# A minibinder against a putative acetyltransferase

The starting design is a helical minibinder of 93 residues, modelled with helices 3 and 4 against the C-terminal region of a putative acetyltransferase from Gammaproteobacteria.

Target sequence: MIVDTATKKDLSSIVSLVKQVANCDVLPLLSIQGQTEFTTRVLSDIETTLDTTGFCTLKVVIDKEIVGYGALRNGNYLTHLFISKHCQGKGIGKALLTRLLETSTESEIDLRSSINAANFYEKYGFNRIGEETEFNGIRFVPMRLVRF

Starting binder: SNVGASAEQLEQFVRDLLKEEGVTDKENRRLFIELMLQVRAAMKEAGGLTRQQMFEVSREVGLAFVKKNKLPEKVKKQFRRLPYIVMIRFPLP

Modelled complex:
């Protein structure tokens, strides 16, 4: 597997990946309002991670296929982390997350975890900083990694 | 197994990491090796730590180490991210 910088050339492949993962792992857990919010805000933000200063945006490639995508804003906020369903369980999430976090010099890194991913983030040092909550129909767990 | 690697194995891993990361200053290399050995010792003394508790111990030891040794601000950034890398890649006790 190759972990590399994602660029605008990757946009359509990354959107396809995120839709496939979301349809399986994220959207079924959300209300109709949450599904609409996810589609209008989370998917539309993908392009921003590829062409806006301040993002560290990585892809994982296996056999010339993009199987992972993640983005870290300003070194302190993990905005995206998506792994292809057929490649899950192969350590790709660990590799992508750890490579993103290794680029940061910030003492605190925040994210909003999907319901099904919070335990994964805890394995890598994130703590829940609030209970499960909801904004515009999207349920999430606010989490923070504190480094010294 | 779940038994952490020896202090000698940790020191060798840290030396390789410092080379990979381009840390060339001899004093900073010595200090970072010392930091990670202190982190390992604290974890071994505590015993039976969860992953969360291991991260907490590493943070506490690192903060105390930075304060005691009065590390310059530019060195603190290295001492912030590199222990995290060790925590991810190396089997601490």
């Amino acid at each position: 597997m190759i972990v590399d910088t994602a660029t605008k050339k990757d946009l359509s492949s990354i959107v396809s990946l995120v839709k496939q993962v979301a349809n399986c792992d994220v959207l079924p857990l959300l209300s109709i309002q949450g599904q609409t919010e996810f589609t209008t805000r989370v998917l539309s933000d993908i392009e921003t991670t590829l062409d806006t200063t301040g993002f560290c945006t990585l892809k994982v490639v296996i056999d010339k296929e993009i199987v992972g995508y993640g983005a870290l804003r300003n070194g302190n906020y993990l905005t995206h982390l998506f792994i292809s369903k057929h490649c899950q369980g192969k350590g790709i999430g660990k590799a992508l997350l750890t490579r993103l976090l290794e680029t940061s010099t910030e003492s605190e890194i925040d994210l909003r975890s999907s319901i099904n991913a919070a335990n994964f983030y805890e394995k890598y040092g994130f703590n829940r900083i609030g209970e499960e909550t909801e904004f515009n129909g999207i349920r999430f767990v606010p989490m923070r990694l504190v480094r010294f | 197994s779940n038994v952490g690697a020896s202090a000698e194995q940790l020191e060798q891993f840290v030396r390789d990491l410092l080379k990979e990361e381009g840390v060339t200053d001899k004093e900073n290399r010595r200090l970072f090796i010392e930091l990670m050995l202190q982190v390992r010792a604290a974890m071994k003394e505590a015993g039976g730590l969860t992953r969360q508790q291991m991260f907490e111990v590493s943070r506490e030891v690192g903060l105390a180490f930075v304060k005691k040794n009065k590390l310059p601000e530019k060195v603190k950034k290295q001492f912030r991210r590199l222990p995290y890398i060790v925590m991810i890649r190396f089997p601490l006790p």

Binder helix 3 runs from the target's Tyr124 to its terminal Phe148. Helix 4 also reaches both, and lies against the target helix bearing Thr98 and Glu102 and the loop that follows.

All structures and binding effects here are computed predictions, not experimental measurements. Every mutation is in the binder, and each mutant is built from and compared with the incumbent, the best design so far.

## The periphery and the target's C-terminal end

Q: Binder Lys26, in helix 2, has no lasting contact with the target. Is the p.Lys26Pro mutant predicted to retain less affinity than the starting design?

A: No, it retains about the same, so the incumbent stays. Proline makes no lasting contact either.

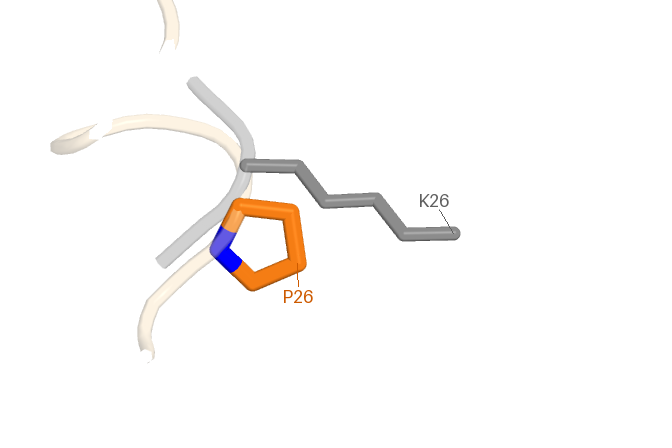
The p.Lys26Pro site, with no target residue close enough to draw; close-ups show old side chains in gray, new ones in orange and target residues in blue. Here and below, any dashes link polar atoms that lie close in one sampled model; a bond that most other predictions lack is treated as absent in the text.

Q: Binder Leu63 rests on target Phe148, while Lys26 and Lys76 have no steady partner. Does a mutant combining p.Lys26Pro, p.Leu63Lys and p.Lys76Val bind more tightly in the model?

A: Yes, and it becomes the incumbent, carrying all three mutations forward. Lys63 still meets Phe148, Val76 now joins it, and Pro26 stays clear. Since proline alone changed little, the gain probably involves position 63 or 76, perhaps through more nonpolar surface around the target's ring.

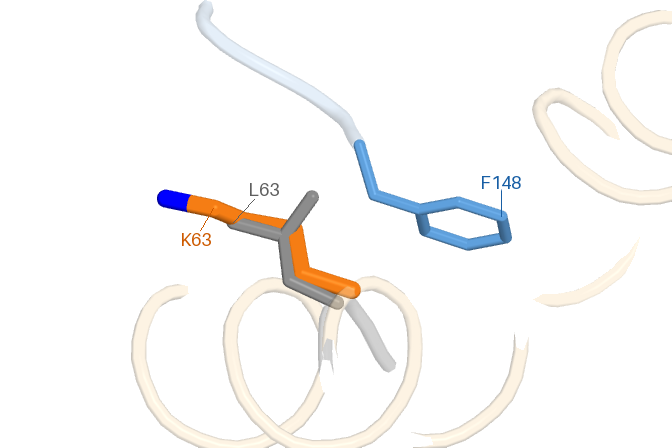
The p.Leu63Lys mutation beside target Phe148.

Q: Binder Arg59 hydrogen-bonds to the backbone of target Val146 and lies against Val146 and Arg147. Would p.Arg59Gln hurt how the binder sticks?

A: Yes, it is predicted to hurt, and the incumbent stands. The mutant finds no reliable placement. Glutamine is shorter and uncharged, so it may fail to reach the backbone that arginine holds.

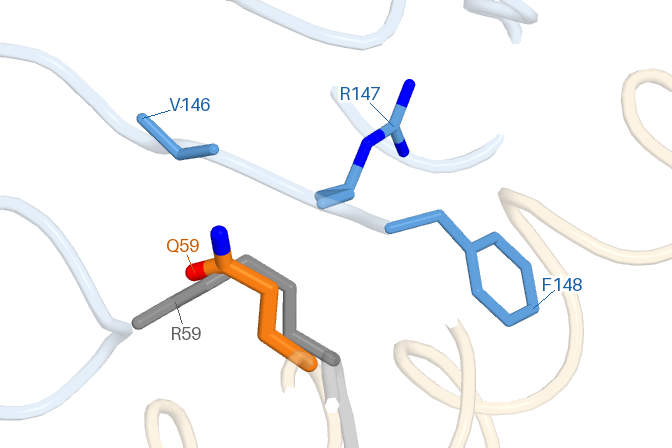
The p.Arg59Gln mutation with target Val146, Arg147 and Phe148.

Q: Binder Arg51 hydrogen-bonds to the backbone of target Lys123. Binder Arg80 bonds to the backbone of target Thr105 and Phe148, and also touches Glu106, Ser107 and Arg147. If p.Arg51Asp and p.Arg80Tyr were made, would predicted binding suffer?

A: Yes, severely, and both are dropped. The model cannot settle on a bound arrangement. Neither replacement offers arginine's spread of hydrogen-bond donors, a plausible cause, though their separate costs are unknown.

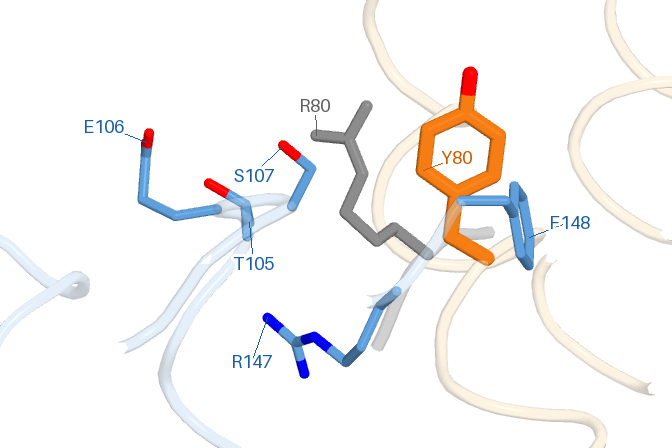
The p.Arg80Tyr mutation, overlaid on the earlier design's pose, with target Thr105, Glu106, Ser107, Arg147 and Phe148.

## The target's Tyr124 patch and the binder's outskirts

Q: Binder Phe55 covers target Tyr124 and Gly125, and binder Ile85 leans on target Glu102. True or false: p.Phe55Met with p.Ile85Thr would outperform the incumbent in predicted binding.

A: False, it would fall far short, and neither is kept. How this mutant sits is uncertain. Losing a flat ring over the glycine, shrinking the nonpolar side chain at 85, or both could be responsible.

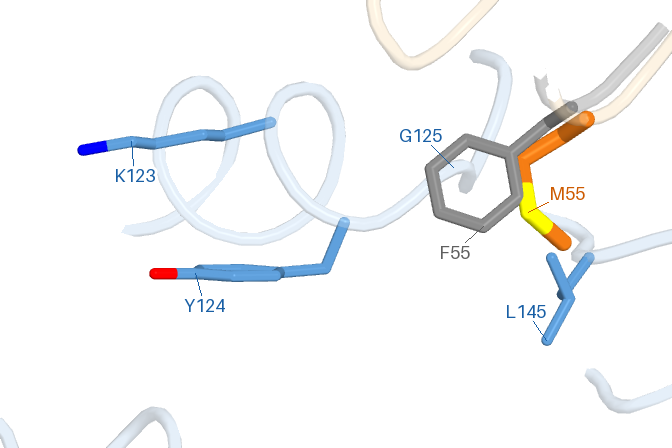
The p.Phe55Met mutation with target Lys123, Tyr124, Gly125 and Leu145.

Q: Neither Gln12 in binder helix 1 nor Pro91 at the end of helix 4 steadily touches the target. Does predicted binding get worse or better with p.Gln12Glu and p.Pro91Phe?

A: Much better, and this pair enters the incumbent. Neither new residue engages the target, so the contacts do not explain the gain. An effect on the binder's own fold is possible, but neither mutation can be singled out.

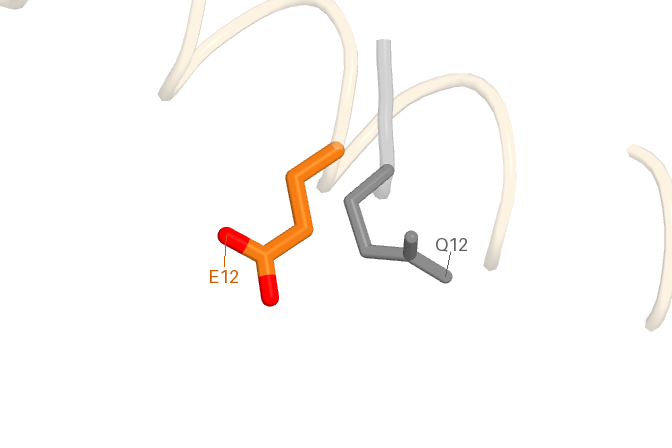
The p.Gln12Glu site, with no target residue near enough to show.

Q: Ser1, at the binder's N-terminus, makes no regular target contact. Is p.Ser1Asn expected to retain less affinity than the incumbent?

A: No, about the same, and serine stays. Asparagine is equally uninvolved with the target.

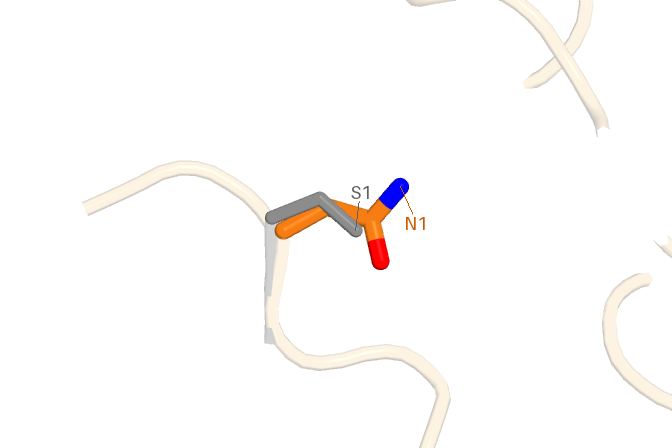
The p.Ser1Asn site, too far from the target for its residues to appear.

## Along binder helix 4

Q: Binder Lys77 touches target Thr105, and binder Ile85 sits against target Glu102. Is p.Lys77Gln with p.Ile85Lys predicted to bind more tightly?

A: No, binding is much weaker, and the incumbent remains. Gln77 only grazes Thr105. Lys85 lies against Glu102 but forms no salt bridge, despite their opposite charges, and binder Arg81 loses its hydrogen bond to that residue's backbone. Either mutation may have disturbed the seating of the helix.

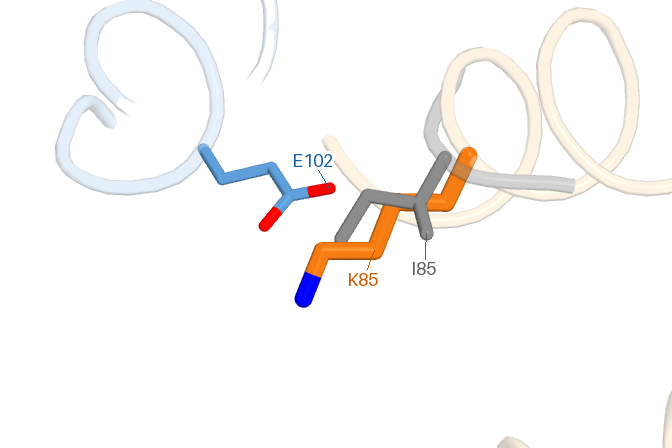
The p.Ile85Lys mutation beside target Glu102.

Q: Binder Phe79 nestles against target Phe148. Would p.Phe79Met hurt binding in the model?

A: No, it likely has no real effect, and it is not adopted. Methionine keeps the contact, suggesting that nonpolar bulk here need not be aromatic.

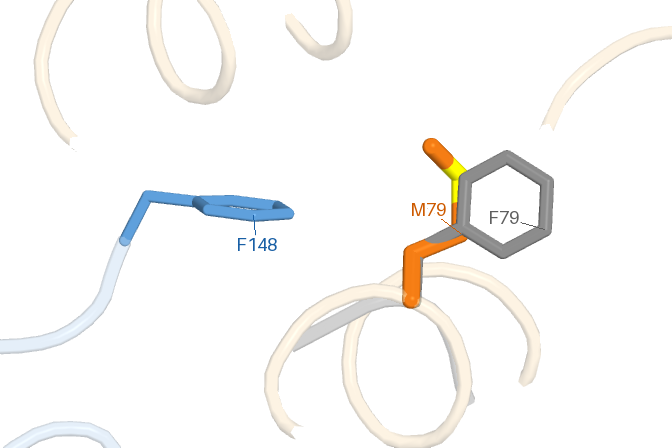
The p.Phe79Met mutation beside target Phe148.

Q: Binder Phe55 lies over target Tyr124 and Gly125, while binder Ile88 spans target Thr98 and Tyr124. If p.Phe55Ala and p.Ile88Leu were made, would predicted binding suffer?

A: Yes, greatly, so both are discarded. No dependable complex emerges. Alanine removes the ring and leucine moves a branch point, so the pair may loosen the fit on Tyr124 from both sides.

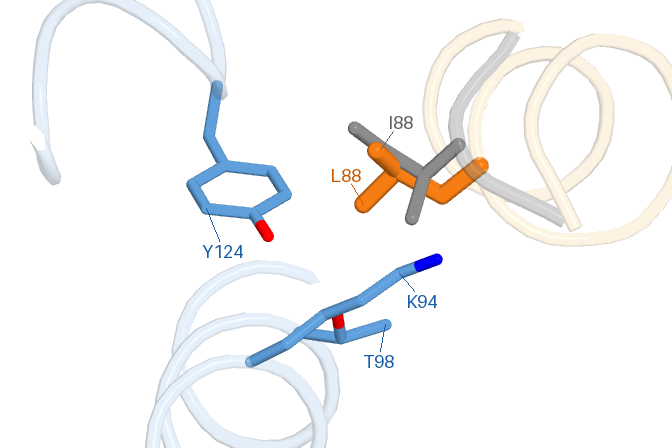
The p.Ile88Leu mutation with target Lys94, Thr98 and Tyr124.

Q: Binder Ile85 abuts target Glu102. True or false: p.Ile85Leu alone would outperform the incumbent in the model.

A: False, it would underperform, and isoleucine stays. Leucine still touches Glu102, so the contacts alone do not account for the loss. Because the two are isomers, shape probably matters. A need for both isoleucine's branching and its nonpolar bulk would also fit the threonine and lysine mutants.

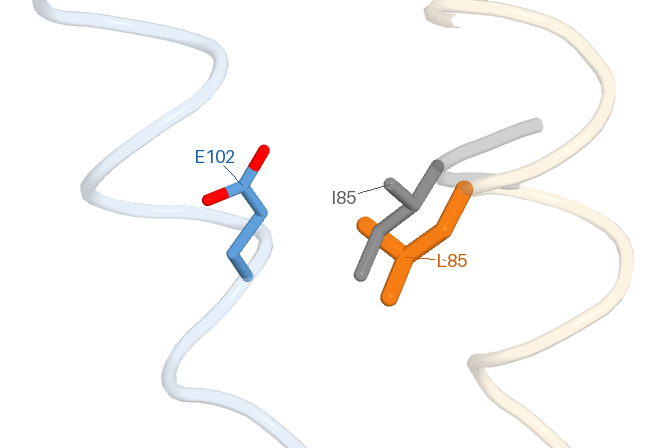
The p.Ile85Leu mutation beside target Glu102.

Q: Binder Gly4 has no steady partner, Phe55 meets target Tyr124 and Gly125, and Ile88 meets target Thr98 and Tyr124. Is predicted binding worse or better with p.Gly4Asp, p.Phe55Leu and p.Ile88Met?

A: Worse, and none is retained. Asp4 stays uninvolved, Leu55 merely brushes target Lys123, Tyr124 and Gly125, and Met88 keeps Thr98 but loses Tyr124. Thinner coverage of the tyrosine is the likely reason, though the mutations are not separated.

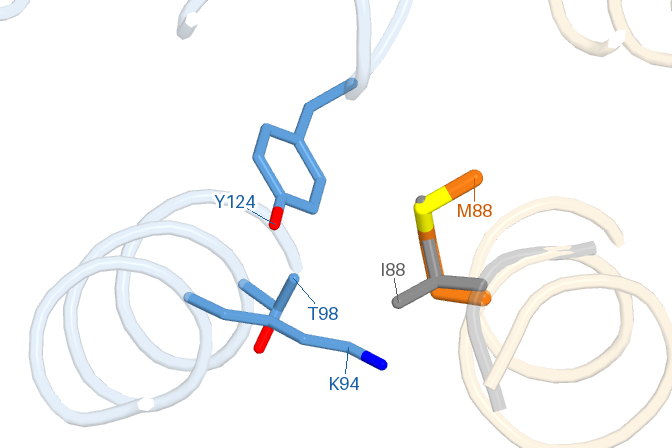
The p.Ile88Met mutation with target Lys94, Thr98 and Tyr124.

## Around the target's Phe148

Q: Binder Phe79 contacts target Phe148, and binder Leu92 makes a backbone hydrogen bond to target Lys94. Is p.Phe79Tyr with p.Leu92Ala predicted to retain less affinity?

A: No, about the same, leaving the incumbent unchanged. Tyr79 preserves the ring contact, while Ala92 lets go of the target. That peripheral hydrogen bond appears dispensable.

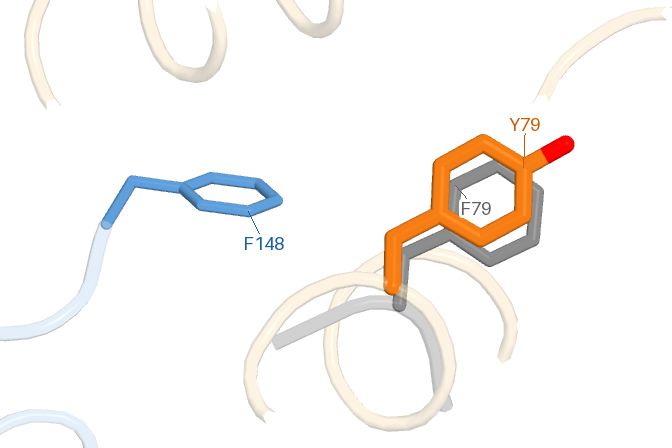
The p.Phe79Tyr mutation beside target Phe148.

Q: Binder Gly62 just skims target Phe148, Phe79 rests on it, and Arg81 hydrogen-bonds to the backbone of target Glu102. Do p.Gly62Arg, p.Phe79Trp and p.Arg81Lys together tighten modelled binding?

A: No, binding is weaker, and the incumbent holds. Arg62 bonds to the target's Val146 backbone and, like Trp79, meets Phe148. Lys81 keeps the Glu102 bond and reaches target Arg147. Binder Val76 and Arg80 add contacts with target Phe148 and Thr105, respectively.

However, binder Lys63 leaves Phe148, and binder Gln52 loses its bonds to the backbone of target Glu122 and Phe126. The added bulk may shift helix 3, so that new contacts come at the expense of existing ones.

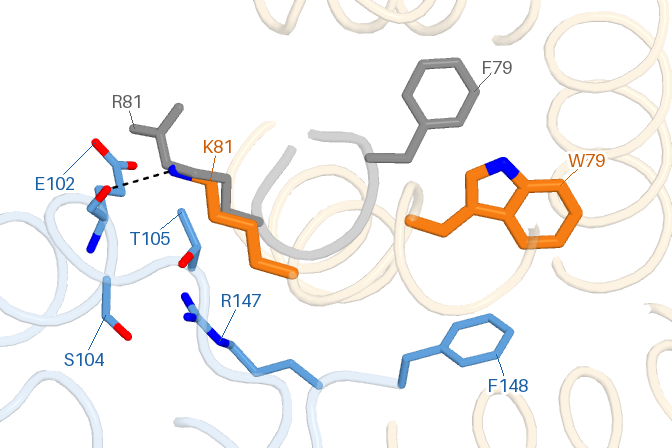
The p.Arg81Lys and p.Phe79Trp mutations with target Glu102, Ser104, Thr105, Arg147 and Phe148.

Q: Binder Phe79 touches target Phe148. Binder Arg81 bonds to the backbone of target Glu102, and Arg89 forms a salt bridge with its side chain. Would p.Phe79Tyr, p.Arg81Leu and p.Arg89Asn hurt binding?

A: Yes, they are predicted to hurt badly, and all are set aside. The binder has no convincing position on the target. Tyr79 was tolerated earlier, so suspicion falls on the lost arginines: leucine's side chain cannot hydrogen-bond, and asparagine cannot form a salt bridge.

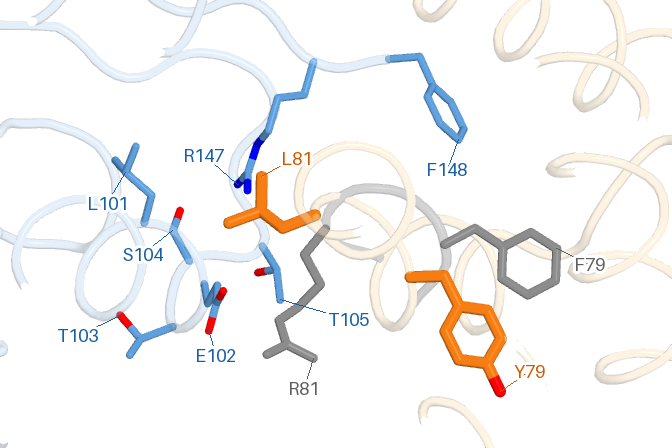
The p.Arg81Leu and p.Phe79Tyr mutations, overlaid on the earlier design's pose, with target Leu101 through Thr105, Arg147 and Phe148.

Q: Binder Pro83, within helix 4, lies against target Phe148. If p.Pro83His were made, would predicted binding suffer?

A: No, it would improve greatly, and this mutant becomes the incumbent. His83 keeps the Phe148 contact. Binder Lys77 gains a salt bridge to target Glu106, and binder Arg81 settles against target Glu102 and Thr103. Proline lacks the backbone NH that helices use for hydrogen bonding, so replacing it may let helix 4 seat better. Histidine's ring may also suit Phe148.

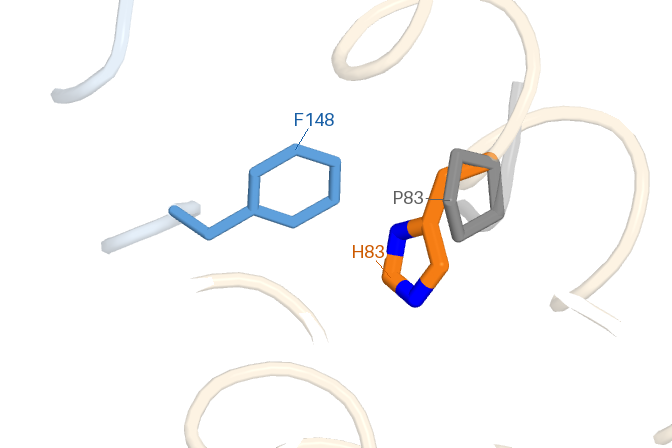
The p.Pro83His mutation beside target Phe148.

## The complete interface

The best design overall carries p.Gln12Glu, p.Lys26Pro, p.Leu63Lys, p.Lys76Val, p.Pro83His and p.Pro91Phe. It is predicted to bind far better than the start, with a confidently modelled interface.

Final binder: SNVGASAEQLEEFVRDLLKEEGVTDPENRRLFIELMLQVRAAMKEAGGLTRQQMFEVSREVGKAFVKKNKLPEKVVKQFRRLHYIVMIRFFLP

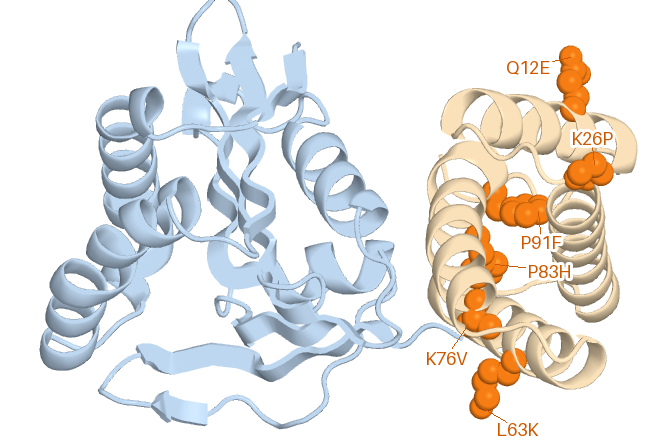
The final complex, with the target pale blue, the binder pale orange and side chains that differ from the start as orange spheres.

The predictions favor surrounding target Phe148 with rings and aliphatic surface, supplied by binder Lys63, Val66, Phe79 and His83. Position 79 also accepts methionine or tyrosine, while position 83 prefers histidine to proline.

At target Tyr124, they favor binder Phe55 and Ile88, although neither was varied alone. Binder Tyr84 bonds to that tyrosine's backbone and touches target Leu101, Leu145 and Arg147, but was never mutated.

The target's exposed backbone appears to suit long hydrogen-bond donors: binder Arg59 most clearly, with Arg51, Arg80 and Arg81 supported only by combined mutants. Target Glu102 is met by binder Ile85 and Arg89, and Glu106 by Lys77.

The predictions argue against shortening the interface arginines, reshaping Ile85, thinning the cover over Tyr124, or adding bulk at binder positions 62 and 79 together.